User: How does a nanobody hold a patch crowded with carboxylates, which are costly to pull out of water, with only a few hydrophobic side chains among them? That is the problem at this site on ribosome-binding factor A from Deferribacter.

Target: MEKGYRARRVSELIREELSKLIIYEVKDPLVKSVIITAVKVSNDLSLAKIYFRSYDLEMDLNDVLKGLNRSKGFLRENIKKSLRLKKIPSLEFYIDDVVDEGLKIDNIIKKLHDS

Starting nanobody: EVQLQASGGGLVQAGGSLRLSCAASGRTLGRYLMAWFRQAPGKEREFVTAISYSGKKTSYTDSVKGRFTISRDNAKNTVYLEMNSLKPEDTAVYYCATGRYWSSSRIYDENYYSYWGQGTQVTVSS

Folding the sequences together gives this model.
Amino acid sequence: MEKGYRARRVSELIREELSKLIIYEVKDPLVKSVIITAVKVSNDLSLAKIYFRSYDLEMDLNDVLKGLNRSKGFLRENIKKSLRLKKIPSLEFYIDDVVDEGLKIDNIIKKLHDS
Amino acid sequence: EVQLQASGGGLVQAGGSLRLSCAASGRTLGRYLMAWFRQAPGKEREFVTAISYSGKKTSYTDSVKGRFTISRDNAKNTVYLEMNSLKPEDTAVYYCATGRYWSSSRIYDENYYSYWGQGTQVTVSS
């Protein structure tokens, strides 16, 4: 319980700080297109999984991922400075692979009706 | 949600041409990536081609490059597949599907796509 609460709190802080960095500090056009959709921090605070999309639907998300990975050191150091965490999580970036939550629900309903 | 209607299939001799259409309708709003997949009898469904919402990005499986052309008319919410120099190996049911974001690693995976049409049969005789 206590570890789960702390991990969720750190997740929220990282999401907020990362979003600020993207708006104000990042210059790479690929990274500036990023929308952070979720941050999940491990219970031991060693790893932050960061899920993203692009507000530019024409941009190749694999290119955006490469841009994020190139910026990883810069982003981690600024988060470290801002949050003063005892452990500094490693950052891992993931393309948000949930395409449409409403569509997932429709597919489930169809499966239940189309035996 | 989105309903997709694929049409334009039929029987054609090898070397012939067909044009498939995929019309989107329903309550869905926004901009969609569109793809064609095909399934031959006894085989798994496979990627054929995809087009981004603007039409600026396209991808083709190797076996159809130079013979098939994907295009779209966003005013009609319709995607087209021009199929030329058809071969018996192109015989399959052709399905259209919608996704949202372009991803060079994911567009080939049928599980990346959210809505699917019922398909249209293409038969190429020798």

Expert: In general, polar groups that lose their water need new partners. The structures and binding effects here are all model predictions, so experiments might disagree.

User: In the first round, what is the net effect on binding of S54K?

Expert: A large predicted gain. In CDR2, Lys54 gives up the serine's side-chain hydrogen bond to target Glu58 but keeps the backbone bond and the packing. Binder Lys56 also comes to rest against Glu58 and bonds to it through its backbone. Extra positive charge beside this carboxylate plausibly helps. The variant becomes the current lead.

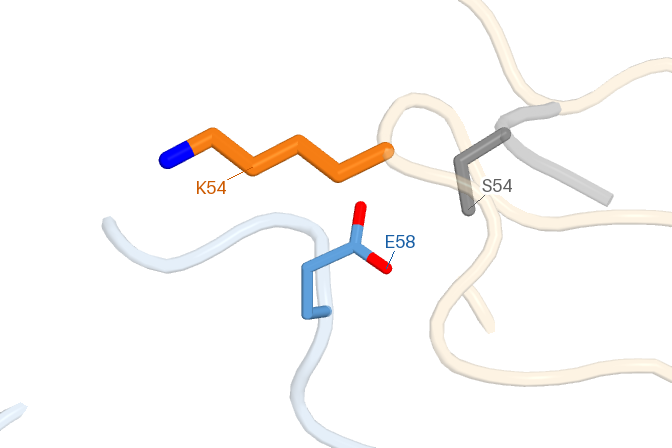
S54K beside target Glu58, with the old side chain gray, the new one orange and the target blue. Only one of the repeated predictions is pictured each time, with dashes for its possible hydrogen bonds; a bond that most other predictions lack is treated as absent in the text.

User: Would ordering R31E with K57R give me a better binder than I have now?

Expert: Yes, a better one is predicted, and both changes carry forward. In CDR2, Lys57 lies against target Met59 and Asp60; Arg57 keeps the Asp60 contact and hydrogen-bonds to the target's Glu58 backbone. In CDR1, Glu31 only grazes target Leu57, where Arg31 packs. The new bond may explain the gain, but neither change is tested alone.

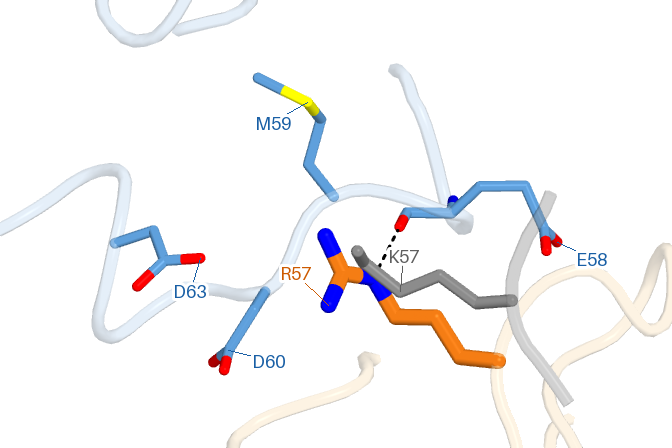
K57R with target Glu58, Met59, Asp60 and Asp63.

User: Would G30S, Y53N and S103T leave it binding any differently from the current lead?

Expert: Yes, more strongly in the model, so this becomes the current lead. In CDR3, Thr103 hydrogen-bonds to target Asp97, whereas the serine bonds to Asn62. Binder Asn53 keeps the backbone bond to target Glu58 and adds packing against Leu57, while position 30 makes no lasting contact either way. Elsewhere, binder Gly55 gains a backbone bond to Glu58, and binder Tyr101 and Tyr112 engage Asp97. The credit belongs to the changes as a group.

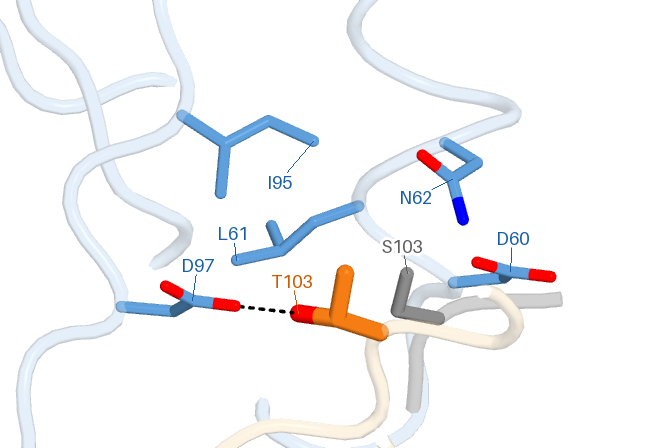
S103T with target Asp60, Leu61, Asn62, Ile95 and Asp97.

User: If the G99N variant were made, would it lose grip on the target?

Expert: No, its predicted grip stays about the same. Gly99 in CDR3 has no stable contact, and the asparagine merely brushes target Asp97, apparently too lightly to matter. The current lead stays.

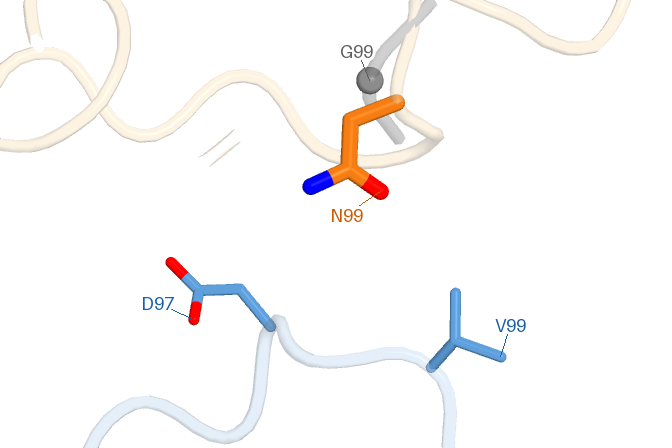
G99N near target Asp97 and Val99, with the old binder overlaid on the new pose.

User: What is the net effect of combining L29I, G99N and I107L?

Expert: Essentially none is predicted, so none is kept. Binder Asn99 now hydrogen-bonds to the backbone of target Asp97, but binder Tyr112 loses its bond to that residue, perhaps an even trade. Positions 29 in CDR1 and 107 in CDR3 stay out of steady contact.

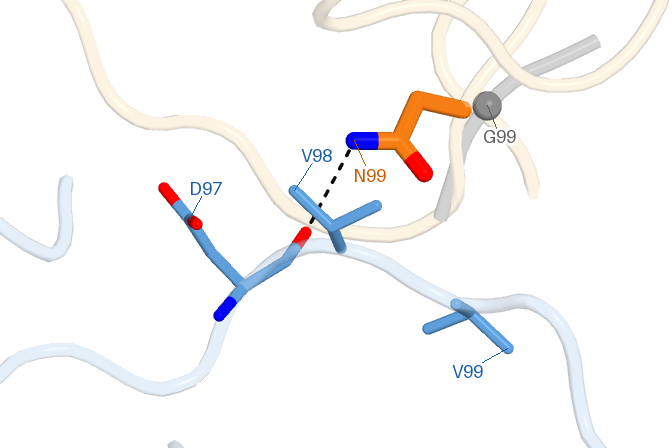
G99N with target Asp97, Val98 and Val99.

User: Would ordering G55H with W102N get me a better binder?

Expert: No, a far worse one is predicted. In the current lead, binder Gly55 bonds through its backbone to target Glu58, while binder Trp102 rests on target Asp60 and pairs backbone to backbone with Leu61. The variant cannot be placed reliably, so its contacts are unknown. Histidine may distort a turn that needs glycine, or asparagine may fail to replace the broad indole surface.

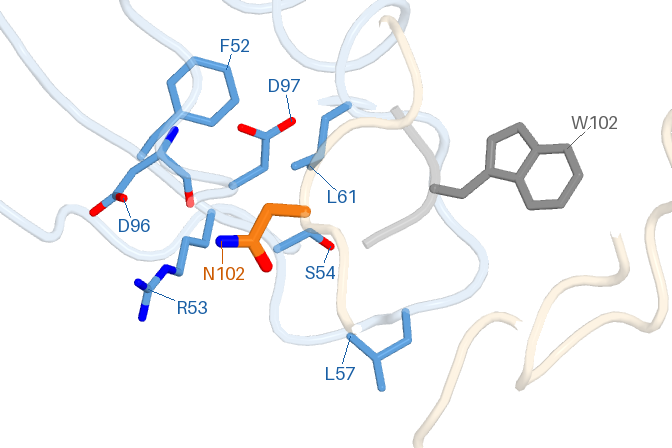
W102N overlaid on the earlier design's pose, with target Phe52, Arg53, Ser54, Leu57, Leu61, Asp96 and Asp97.

User: Would N53K, Y101F and S114G make it bind any differently?

Expert: Yes, far more weakly, by prediction. Without the hydroxyl, binder Phe101 still meets target Arg53 and Leu61 but leaves Leu57 and Asp97. Binder Lys53 keeps the asparagine's contacts, and Gly114 trades faint contact with target Val99 and Lys104 for a backbone bond to Asn107. Meanwhile, binder Gly55 lets go of Glu58, and Thr103 and Tyr112 lose their bonds to Asp97. Weakening the hold on both carboxylates probably explains the drop, though no single change can be blamed.

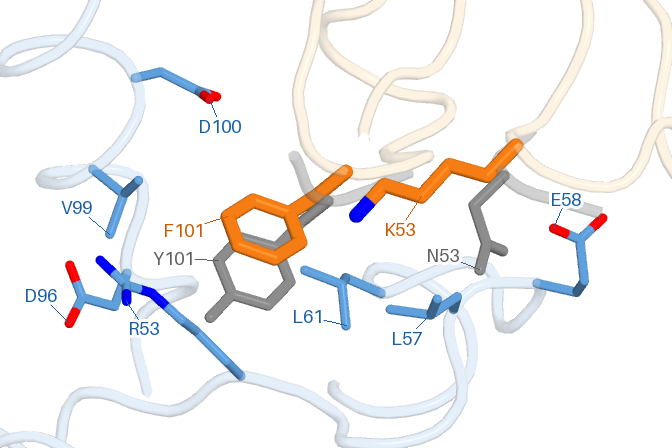
Y101F and N53K with target Arg53, Leu57, Glu58, Leu61, Asp96, Val99 and Asp100.

User: Would a variant with N53D and S105H lose grip?

Expert: Yes, its modelled grip loosens greatly. Binder Asp53 retains the contacts with target Leu57 and Glu58 but puts a negative charge close to that glutamate. In CDR3, His105 bonds to target Asn62 just as the serine does. Repulsion is the likelier cause, although the histidine may contribute. A new salt bridge from binder Arg57 to target Asp63 does not rescue the design.

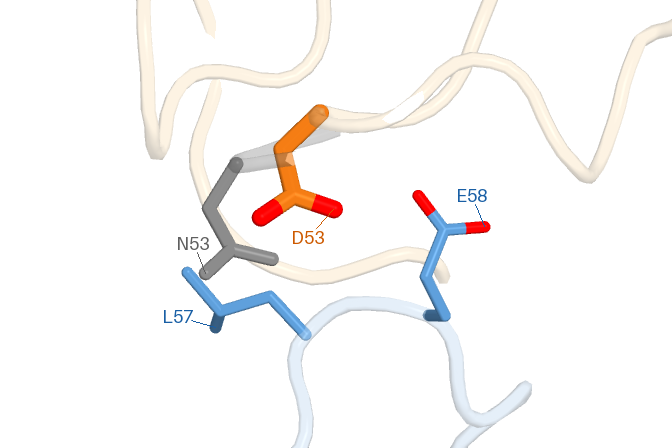
N53D beside target Leu57 and Glu58.

User: What is the net effect when the current lead is altered by T28S?

Expert: No net effect is predicted. Neither threonine nor serine at this CDR1 position holds a contact with the target, which fits a methyl group making little difference. Thr28 stays.

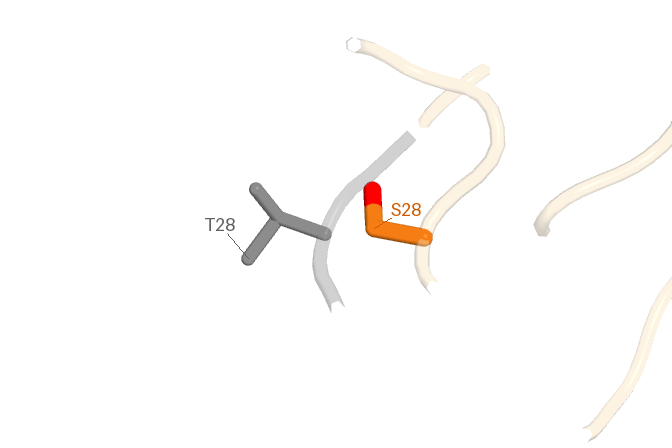
T28S, with no target residue near enough to draw.

User: Would ordering N53R improve on what I have?

Expert: No, it is expected to bind worse. The binder's new arginine still lies against target Leu57 and keeps the backbone bond to Glu58, but binder Gly55 loses its own bond to Glu58. This round isolates position 53, and shows that positive charge near an acid is not automatically useful. The longer side chain may unsettle the CDR2 turn.

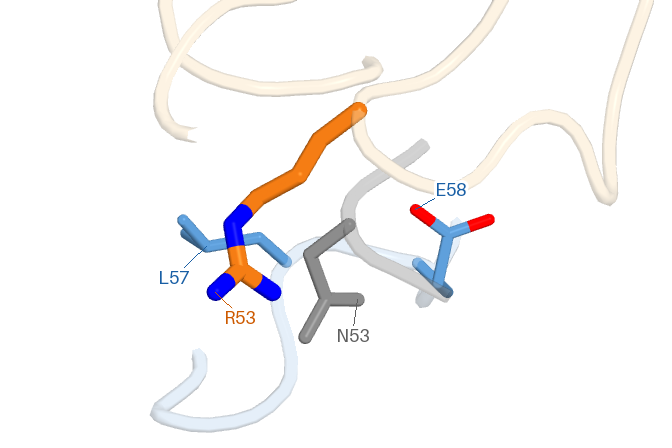
N53R beside target Leu57 and Glu58.

User: Would Y108G with S114T bind any differently from the current lead?

Expert: No, essentially no differently in the model, and neither is kept. Both sit in CDR3. Position 108 has no persistent contact with or without its ring. Ser114 skims target Val99 and Lys104, and Thr114 skims only Val99, so little seems to be at stake.

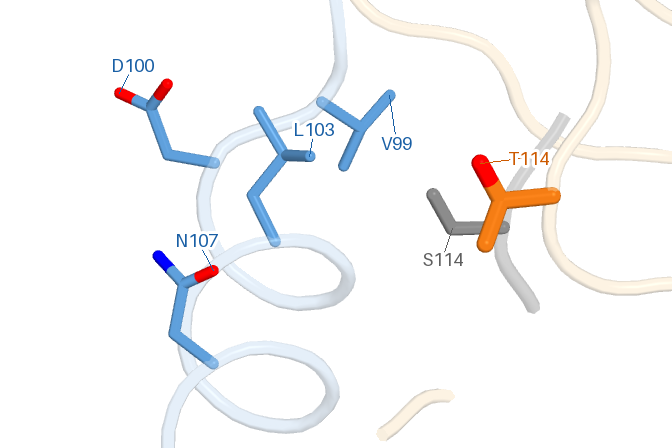
S114T with target Val99, Asp100, Leu103 and Asn107.

User: If R57D, T103F and S104Q were made together, would the binder lose grip?

Expert: Yes, its predicted grip loosens sharply. In the current lead, binder Arg57 bonds to the target's Glu58 backbone and lies against Asp60, Thr103 bonds to target Asp97, and Ser104 to target Asp60 and Asn62. No dependable pose emerges for the variant, so any reason is conjecture. Aspartate could repel the acidic loop, and bulkier side chains may not fit where the small hydroxyl-bearing ones sit.

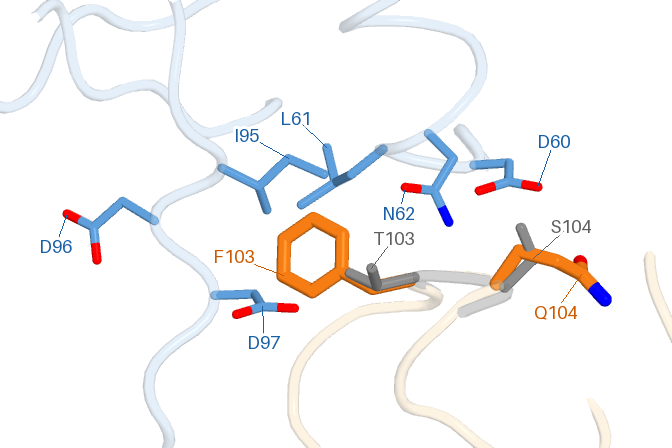
T103F and S104Q overlaid on the earlier design's pose, with target Asp60, Leu61, Asn62, Ile95, Asp96 and Asp97.

User: What net effect do M34V and G99N have on binding?

Expert: About none, as computed, so the current lead stands. Position 34 in CDR1 has no regular contact as methionine or valine. Binder Asn99 adds only glancing contact with target Asp97 and Val99, in keeping with its neutral result alone.

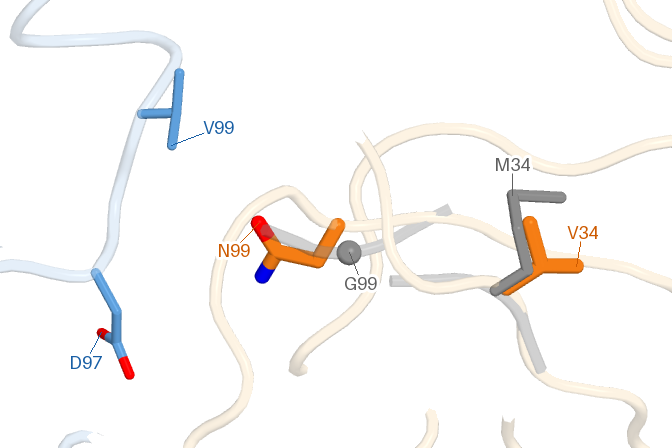
G99N and M34V with target Asp97 and Val99, the old binder overlaid on the new pose.

User: Would I get a better binder by ordering N53K with Y115R?

Expert: No, the prediction is a worse one. Tyr115 in CDR3 leans on target Leu103, a hydrophobic contact that arginine does not maintain. Binder Lys53 preserves the contacts with target Leu57 and Glu58, yet binder Gly55 again loses its bond to Glu58. Either loss could contribute.

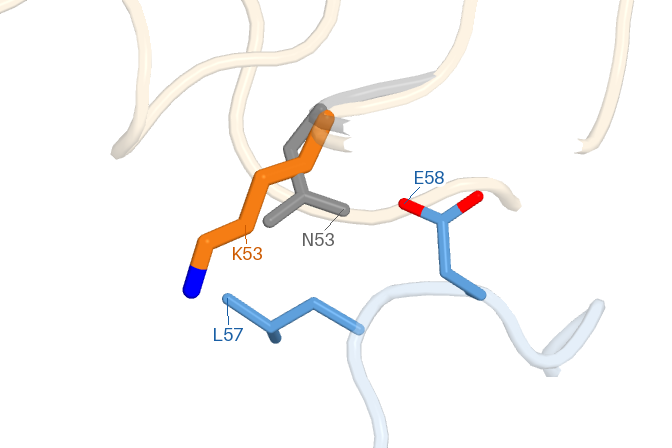
N53K beside target Leu57 and Glu58, with the old binder overlaid on the new pose.

User: Would N53F, T103F and Y115V leave it binding differently?

Expert: Yes, it is predicted to bind far more weakly. Binder Phe53 touches target Leu57 and Glu58 but lacks the asparagine's backbone bond. Binder Phe103 exchanges the bond to target Asp97 for packing against Leu61, Asn62 and Ile95, and Val115 loses the tyrosine's contact with target Leu103. The bonds from binder Gly55 and Tyr112 also disappear. Added hydrophobic surface seems a poor substitute for these interactions.

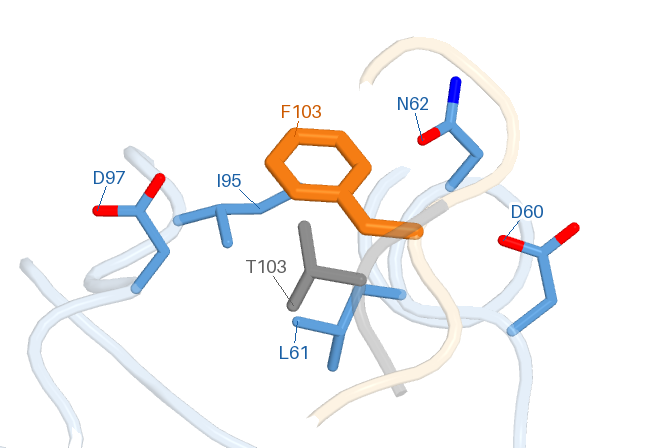
T103F with target Asp60, Leu61, Asn62, Ile95 and Asp97.

User: Would I107L alone cost any grip?

Expert: No, the computed grip is about the same, and the change is not kept. Neither isomer at this CDR3 position settles against the target, so moving the branch point appears to matter little.

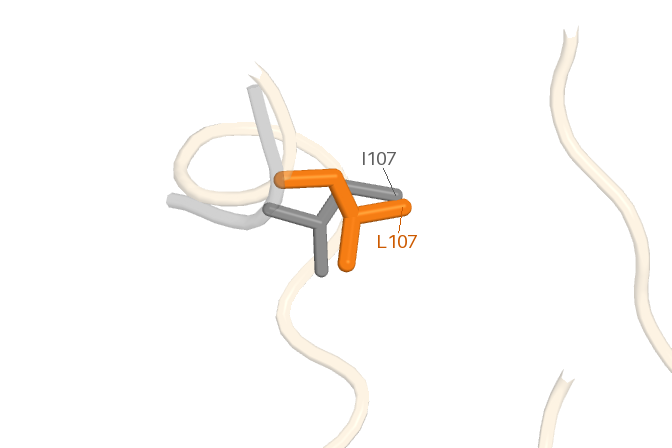
I107L, with the old binder overlaid on the new pose and no target residue near enough to draw.

User: Which design comes out best overall?

Expert: The one from the third round, carrying G30S, R31E, Y53N, S54K, K57R and S103T. It is predicted to bind far better than the start, with moderate confidence in the modelled interface.

Final sequence: EVQLQASGGGLVQAGGSLRLSCAASGRTLSEYLMAWFRQAPGKEREFVTAISNKGKRTSYTDSVKGRFTISRDNAKNTVYLEMNSLKPEDTAVYYCATGRYWTSSRIYDENYYSYWGQGTQVTVSS

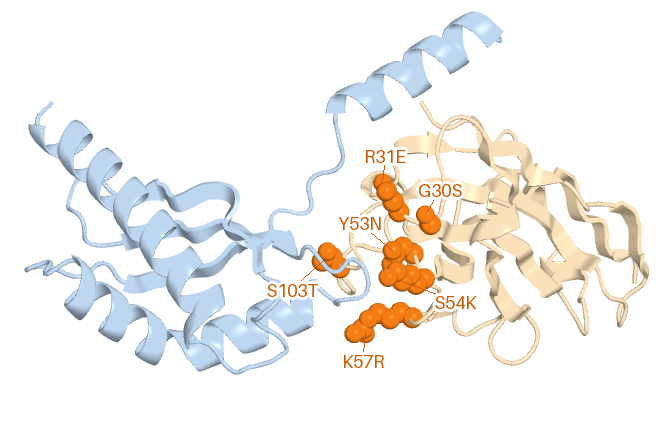
The whole final complex, with the target pale blue, the binder pale orange and side chains that differ from the start as orange spheres.

User: What does this target want from a binder?

Expert: The predictions favor well-placed hydrogen bonds around its carboxylates. CDR2 cradles target Glu58 with the Ser52 side chain and the backbone of residues 53 to 56, while Arg57 bonds to the glutamate's backbone. Lysine at binder position 54 is the only gain traced to a single change. Position 53 seems to need something compact and neutral like asparagine, and Gly55 is best left in place.

In CDR3, the favored design uses small hydroxyl side chains, Thr103, Ser104 and Ser105, to meet target Asp97, Asp60 and Asn62. Binder Arg106 adds a salt bridge to Asp97, and Tyr112 a hydrogen bond. The aromatic binder residues Tyr101, Trp102 and Tyr115 supply packing, though their replacements are only seen alongside other changes.

The changes tried at binder positions 28, 29, 34, 99, 107 and 108 bring no predicted benefit. The predictions argue against long or bulky residues at 53 and, less directly, against acids at 53 or 57 beside the target's acidic loop, bulk at 103 and 104, and stripping away the aromatic contacts.